The binder, an antibody Fv, covered a largely helical surface of the endoribonuclease HigB. Lysine and arginine side chains lined one side of the site, acidic residues lay on the other, and between them ran a mostly nonpolar patch of leucine, valine and tyrosine.

Target sequence: MIKSFRSRALKRFWGKGDASGLRPDWVKKITRQLDLLDQAVRPEDMDVVSYGFHALTGDRAGRFSVTVSRNWRLTFGFDGPDAVDVDVEDYHGS

Starting design: VH: EVQLVESGAEVKKPGSSVKVSCKASGYTFSKSIVHWVRQAPGQGLEWMGGIVPLKSQTYYAQKFQGRVTITADESTSTAYMELSSLRSEDTAVYYCARAGEGSIWYHDVWGQGTTVTVSS VL: QSALTQPASVSGSLGQSVTISCTGTSSDIEGSDDVSWYQQHPGKAPNLMIYETNRAFGVSNRFSGSKSGNTASLTISGLQAEDEADYYCSSGDINGDTVFGGGTKLTVL

Folding the sequences together gives this model.
Amino acid sequence: MIKSFRSRALKRFWGKGDASGLRPDWVKKITRQLDLLDQAVRPEDMDVVSYGFHALTGDRAGRFSVTVSRNWRLTFGFDGPDAVDVDVEDYHGS
Amino acid sequence: EVQLVESGAEVKKPGSSVKVSCKASGYTFSKSIVHWVRQAPGQGLEWMGGIVPLKSQTYYAQKFQGRVTITADESTSTAYMELSSLRSEDTAVYYCARAGEGSIWYHDVWGQGTTVTVSS
Amino acid sequence: QSALTQPASVSGSLGQSVTISCTGTSSDIEGSDDVSWYQQHPGKAPNLMIYETNRAFGVSNRFSGSKSGNTASLTISGLQAEDEADYYCSSGDINGDTVFGGGTKLTVL
Repeated sequence: MIKSFRSRALKRFWGKGDASGLRPDWVKKITRQLDLLDQAVRPEDMDVVSYGFHALTGDRAGRFSVTVSRNWRLTFGFDGPDAVDVDVEDYHGS
Repeated sequence: EVQLVESGAEVKKPGSSVKVSCKASGYTFSKSIVHWVRQAPGQGLEWMGGIVPLKSQTYYAQKFQGRVTITADESTSTAYMELSSLRSEDTAVYYCARAGEGSIWYHDVWGQGTTVTVSS
Repeated sequence: QSALTQPASVSGSLGQSVTISCTGTSSDIEGSDDVSWYQQHPGKAPNLMIYETNRAFGVSNRFSGSKSGNTASLTISGLQAEDEADYYCSSGDINGDTVFGGGTKLTVL
């Protein structure tokens, strides 16, 4: 179950259906990804091929990502069975 | 080697139901979305819905909401689409298709299609 | 429910190029990374040709996709007889549902 967000825009969207802080093409992808994340009990429950799931490294170790767009990721951590600190982050390659 | 194989053709009466199967092979079934798309004779493609087999998360086109049920059986790597209260307008070829890498809307592997004929 | 508009038919001569258009809303096309194109020969299942501007595995470089504003385009160069088929564009709509264009019949003259 999703318990917290870092993104205020995602919190408004998940809690109120208010998509005003999100790009339109993000809304259609994020809706399905958040629905799955809310059902997830471990990070690997988000490992859908079309989502590009992977663990993050370095100072973001312990977090995970799925692809929203070419340059943007939905990121999250887990606290036991609960998804926490859900965010939308800009992807920067090396 | 990735394949989707659908069940055989069906002839149905109005008011009945049909359940089409889609057996997957050559990939991890639970982790790829399966979509259902139909095509009436001489017509275009029409999306009906889909399923993420991991957690059995389903999506339905509004037109079919209440008549279509999409399920998946991970143990047999098989997705199912059941359409109820059949009418003559439901005569079509029914395809399953997998969403591959890149997007949930890219249908990269298709079944061969199942012809469903609804007639009295 | 179809928000994607394609011409009903286009034609071209062997060896020439044709372009098939697909017009939708900003959420379907301009603001989307999810446009794809399918080829369907008579009696066969559709086959993925283009996703965004990338060719699917094994698809000839004669096929290319592009978009400008609310219009996506499929261009086929060096037309061959086997290119004669129906072509569909597709995207995700504002609700996350898959939408298909109405289809374009390509005739090779």

All structures and binding outcomes here were computed, and none was measured. Numbering is sequential along each chain and follows no antibody scheme. Binder residues are marked VH or VL, and unmarked residues belong to HigB. Each trial was made on the best design so far, called the incumbent.

## Trial 1: VL D93L

VL Asp93, in CDR-L3, only grazed Lys28. With D93L, the predicted association with HigB deteriorated sharply. The variant could not be placed on the target with confidence. So faint a contact hardly explained the loss, though the aspartate may have supported the loop or complemented the basic surface nearby.

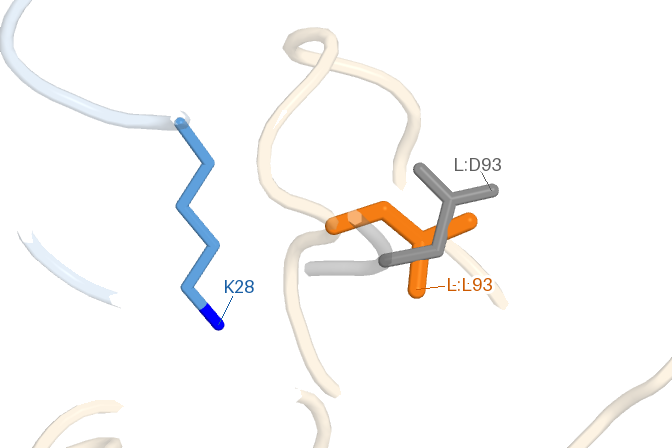
VL D93L near Lys28, laid onto the incumbent's pose, with the old side chain gray, the new one orange and the target blue. The close-ups each come from a single predicted structure, whose polar contacts are dashed; the text goes by what most predictions agree on, which may be fewer bonds.

## Trial 2: VH I104T/VL S27R

VH Ile104, in CDR-H3, rested against Arg32, Ser50 and Tyr51, while the backbone of VL Ser27, in CDR-L1, hydrogen-bonded to Lys28. Relative to the incumbent, the pair greatly lowered the computed affinity. No reliable pose emerged. Threonine offered less nonpolar surface and arginine brought positive charge near a lysine, so either could have been responsible.

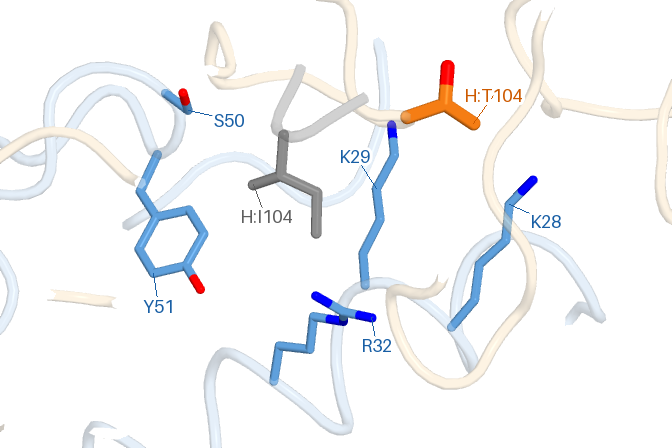
VH I104T, laid onto the incumbent's pose, with Arg32, Ser50 and Tyr51.

## Trial 3: VH W105D/VL D33T

VH Trp105, in CDR-H3, lay against Lys28 and Lys29, and VL Asp33, in CDR-L1, brushed Lys29, Ser69 and Arg70. The double variant's modelled grip was far looser than before, and its position on HigB was uncertain. Aspartate probably could not replace a broad ring lying along the lysines' hydrocarbon stems, but the charge removed from VL may also have mattered.

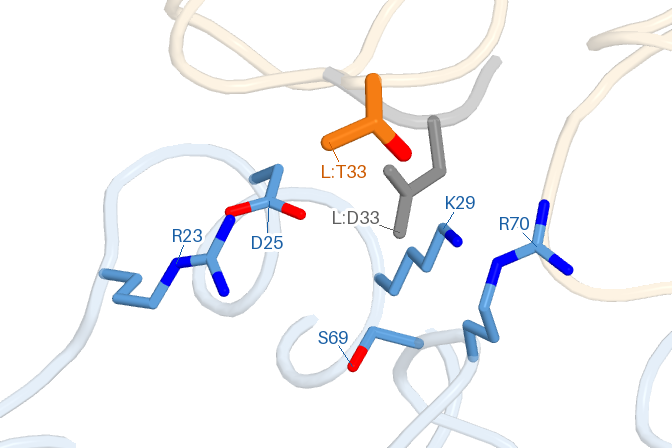
VL D33T, laid onto the incumbent's pose, with Lys29, Ser69 and Arg70.

## Trial 4: VH Q57F

VH Gln57, in CDR-H2, packed against the helical residues Asp35 and Leu36. On this prediction, Q57F made binding stronger, and the variant became the incumbent. The phenylalanine kept both contacts and also reached Gln39, a turn farther along the helix. Its ring likely covered Leu36 and its surroundings better than a polar amide had.

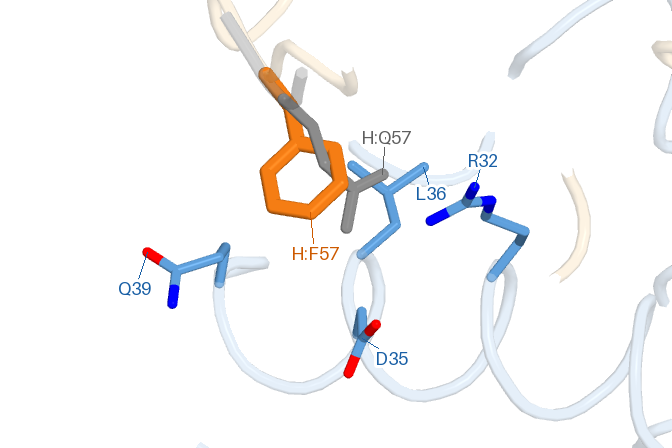
VH Q57F with Arg32, Asp35, Leu36 and Gln39.

## Trial 5: VL D97Y

VL Asp97, in CDR-L3, formed a salt bridge with Arg32. Carrying D97Y, the binder was predicted to interact far more weakly than the incumbent. There was no dependable structure to inspect, but a neutral tyrosine could not have kept the charge pair, and its bulk may have added to the cost.

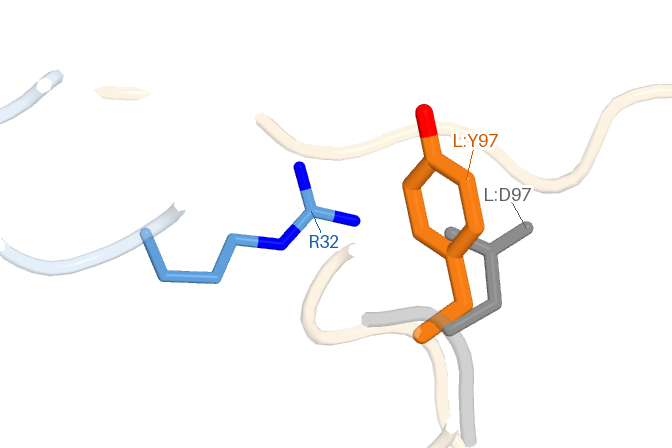
VL D97Y, laid onto the incumbent's pose, beside Arg32.

## Trial 6: VL I94Q

VL Ile94, in CDR-L3, made only marginal contact with Lys28. With I94Q, the computed association seemed to hold, and the incumbent was retained. The glutamine found no steady partner on HigB, suggesting that neither side chain contributed much here.

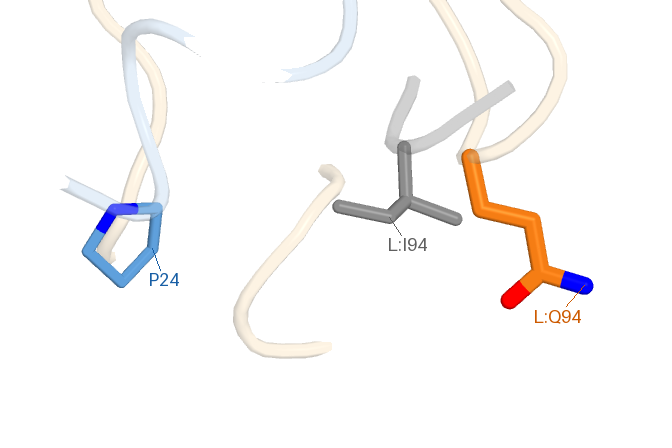
VL I94Q near Pro24.

## Trial 7: VH S32Y

VH Ser32, in CDR-H1, scarcely reached Val49. S32Y raised the predicted affinity over the incumbent's and was carried forward alongside VH Q57F. The tyrosine settled against Val49, probably burying nonpolar surface that serine had been too short to cover.

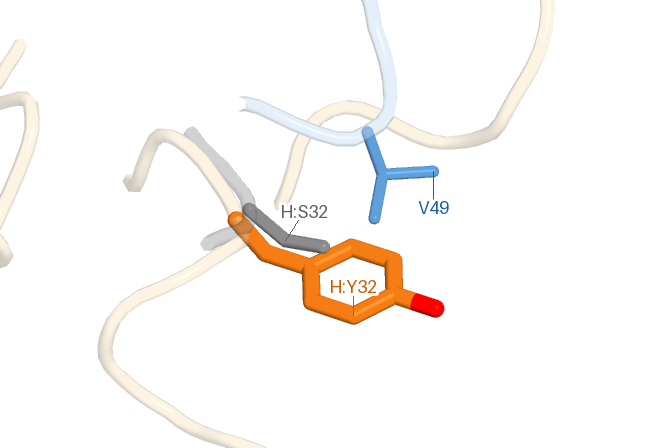
VH S32Y beside Val49.

## Trial 8: VH K31R/I104F

VH Lys31, in CDR-H1, packed and formed a salt bridge with Asp47, and shared a backbone hydrogen bond with Val49. VH Ile104 lay against Arg32, Ser50 and Tyr51. The variant's predicted grip was looser than before.

The arginine kept both polar interactions but lost the packing, and the phenylalanine rested on Arg32 alone. VH Tyr59 gained a hydrogen bond to the Arg32 backbone, while VH Ala99 lost its backbone bond to Ser50. The ring may have fitted poorly beside Ser50 and Tyr51, though neither substitution was tested alone.

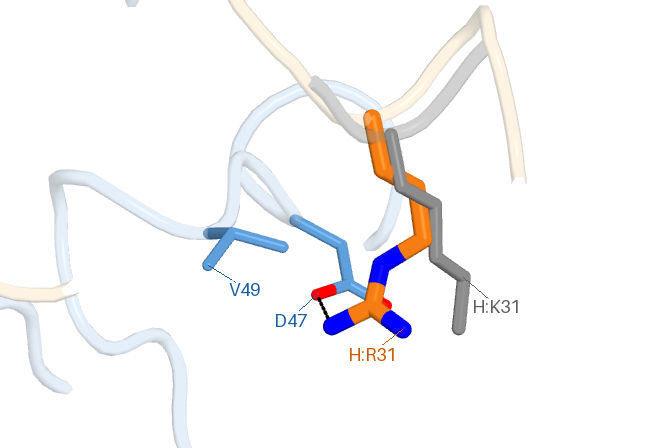
VH K31R with Asp47 and Val49.

## Trial 9: VH L54Y

VH Leu54, in CDR-H2, leaned on Asp45. In the model, L54Y made binding weaker. The tyrosine preserved that packing and added hydrogen bonds to Arg42 and Asp45, so the contacts did not explain the result. Possibly the new bonds failed to repay the cost of taking those polar groups out of water.

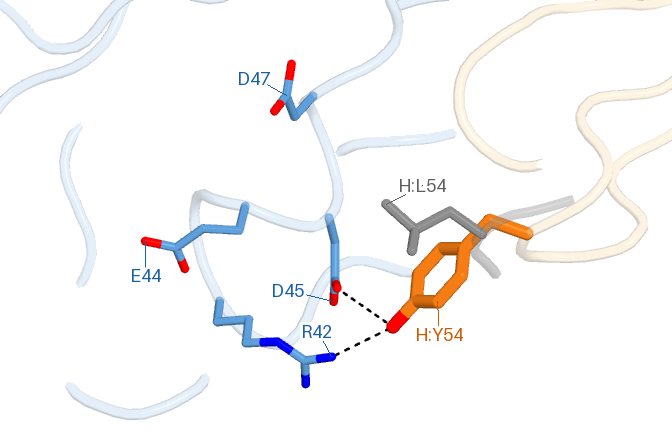
VH L54Y with Arg42, Glu44, Asp45 and Asp47.

## Trial 10: VH Y32S/V34I

In CDR-H1, VH Tyr32 covered Val49, whereas VH Val34 had no consistent contact with HigB. Carrying Y32S/V34I, the binder formed a weaker computed interaction than the incumbent. The restored serine only skimmed Val49, and the isoleucine did not engage the target. This mirrored trial 7, pointing to the lost ring as the likely cause and leaving the effect of V34I unknown.

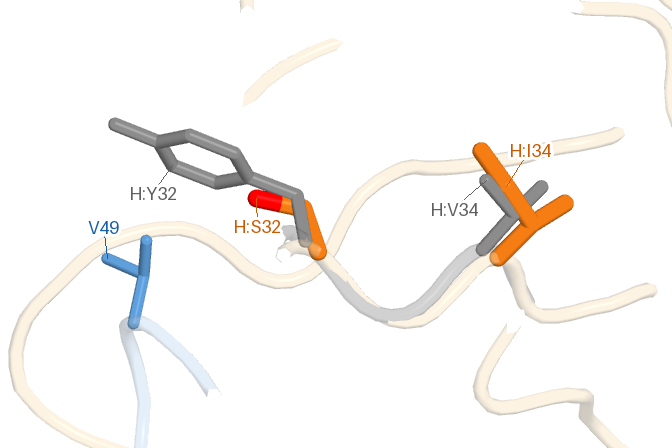
VH Y32S/V34I near Val49.

## Trial 11: VL S91D

VL Ser91, in CDR-L3, hydrogen-bonded to Lys28. With S91D, the predicted association stayed about the same, and the substitution was not kept. The aspartate made a salt bridge with Lys28 and VL Ile94 gained packing against Val27, but VL Ser27 lost its backbone bond to Lys28. The gains and the loss may have cancelled around a lysine already well supplied with partners.

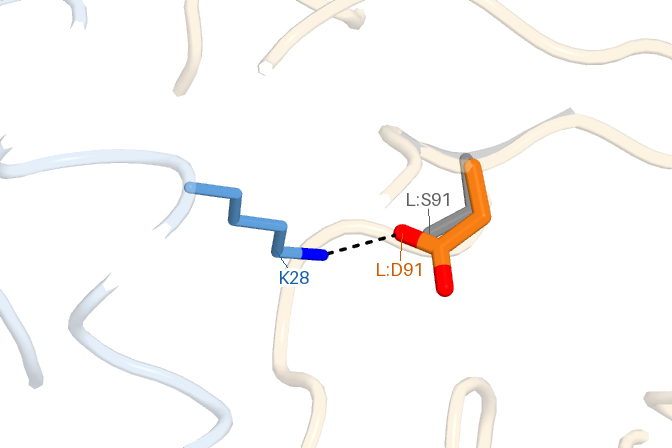
VL S91D beside Lys28.

## Trial 12: VH V52I/VL I94K

VH Val52, in CDR-H2, just reached Val48, and VL Ile94 lightly touched Pro24 and Lys28. Together the substitutions raised the expected affinity, and both entered the incumbent.

VH Ile52 packed against Val48, VL Lys94 only grazed Lys28, and VL Glu52, in CDR-L2, gained a salt bridge with Arg70. Isoleucine's extra carbon plausibly filled a small gap, but the credit could not be assigned to either substitution.

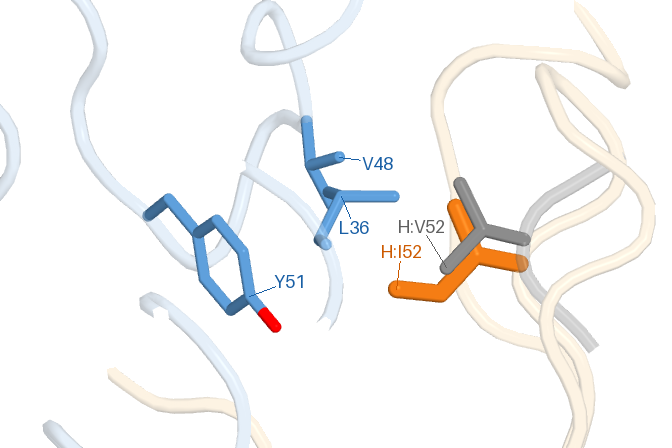
VH V52I with Leu36, Val48 and Tyr51.

## Trial 13: VL S91Y

In the new incumbent, VL Ser91 had only slight contact with Lys28. The S91Y variant's modelled hold on HigB was looser than before. The tyrosine engaged Lys28 no better, and contacts disappeared between VH Ile52 and Val48, VL Ser27 and Lys28, and VL Glu52 and Arg70. Since the smaller aspartate had been tolerated, the ring's bulk may have shifted the Fv.

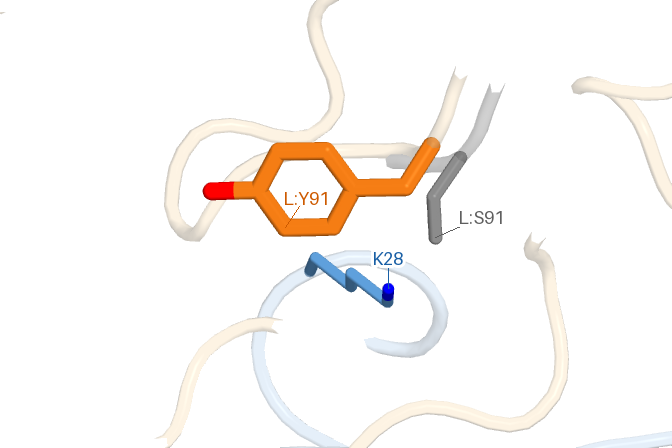
VL S91Y beside Lys28.

## Trial 14: VH G102Y/VL G92Q

VH Gly102, in CDR-H3, brushed Ser50, and the backbone of VL Gly92, in CDR-L3, hydrogen-bonded to Lys28. On this prediction, the pair made binding much weaker.

The tyrosine still scarcely met Ser50, while the glutamine kept the backbone bond and added packing against Lys28. However, Lys28 lost its hydrogen bonds to VL Ser27 and VL Ser32, and Ser50 lost its bond to VH Ala99. One or both glycines probably allowed a close approach or a loop shape that larger residues disturbed.

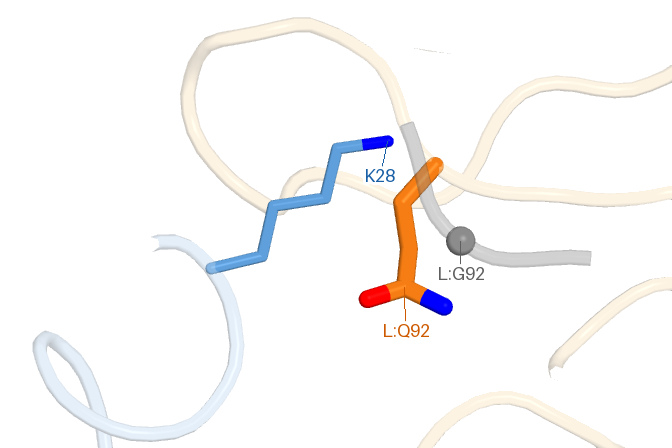
VL G92Q beside Lys28.

## Trial 15: VH G100M/VL K94D

VH Gly100, in CDR-H3, made a backbone hydrogen bond to Ser50, and VL Lys94 made glancing contact with Lys28. Carrying both substitutions, the binder had a far weaker predicted interaction than the incumbent.

Both positions kept those contacts, and VH Gly102 gained a backbone bond to Val49. Lost were the bond from VH Ala99 to Ser50 and the salt bridges from VL Asp34 to Lys29 and VL Glu52 to Arg70. Methionine may have reshaped CDR-H3. VL position 94 had accepted varied side chains, although a cost from aspartate could not be excluded.

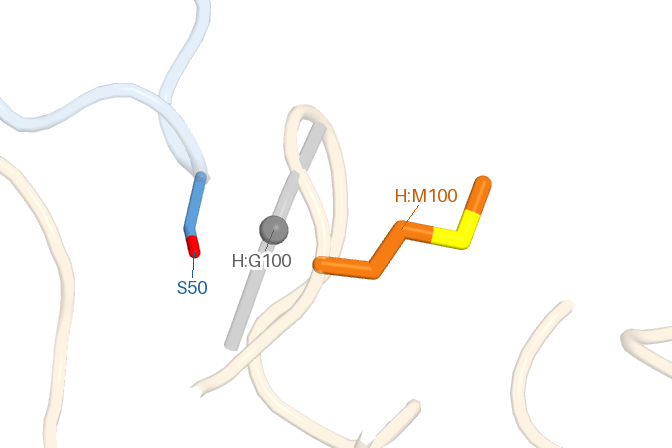
VH G100M beside Ser50.

## The best design and what the predictions favor

The best design was the variant from trial 12, carrying VH S32Y/V52I/Q57F and VL I94K. It was predicted to bind far better than the start, with a confidently modelled interface.

Final design: VH: EVQLVESGAEVKKPGSSVKVSCKASGYTFSKYIVHWVRQAPGQGLEWMGGIIPLKSFTYYAQKFQGRVTITADESTSTAYMELSSLRSEDTAVYYCARAGEGSIWYHDVWGQGTTVTVSS VL: QSALTQPASVSGSLGQSVTISCTGTSSDIEGSDDVSWYQQHPGKAPNLMIYETNRAFGVSNRFSGSKSGNTASLTISGLQAEDEADYYCSSGDKNGDTVFGGGTKLTVL

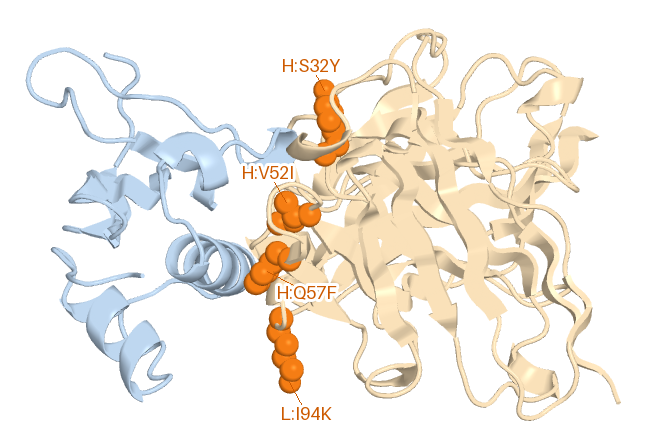
The whole final complex, with HigB pale blue, the binder pale orange and the side chains that differ from the start as orange spheres.

On the VH side, the predictions favored close nonpolar packing: an aromatic ring at position 57 over Asp35, Leu36 and Gln39, and another at position 32 against Val49. VH Ile52 on Val48, VH Ile104 on Ser50 and Tyr51, and VH Trp105 along Lys28 and Lys29 extended this packing, although their evidence came only from paired substitutions.

Around it, the predictions favored complementary charge. VL Asp97 paired with Arg32, VL Asp34 with Lys29, and VL Asp33 and VL Glu52 with Arg70, while VH Lys31 and VH Lys55 met Asp47 and Asp45, respectively. Small residues supplied hydrogen bonds, including VH Ala99 and VH Gly100 to Ser50, and VL Ser27, VL Ser32 and VL Gly92 to Lys28.

The predictions argued against trading VL Asp93 or VL Asp97 for larger uncharged residues, against tyrosine at VH position 54 or VL position 91, and, from paired trials, against enlarging the interface glycines of CDR-H3 and CDR-L3. They favored added bulk where it covered HigB's leucine and valines and left the hydrogen bonds around Lys28 and Ser50 intact.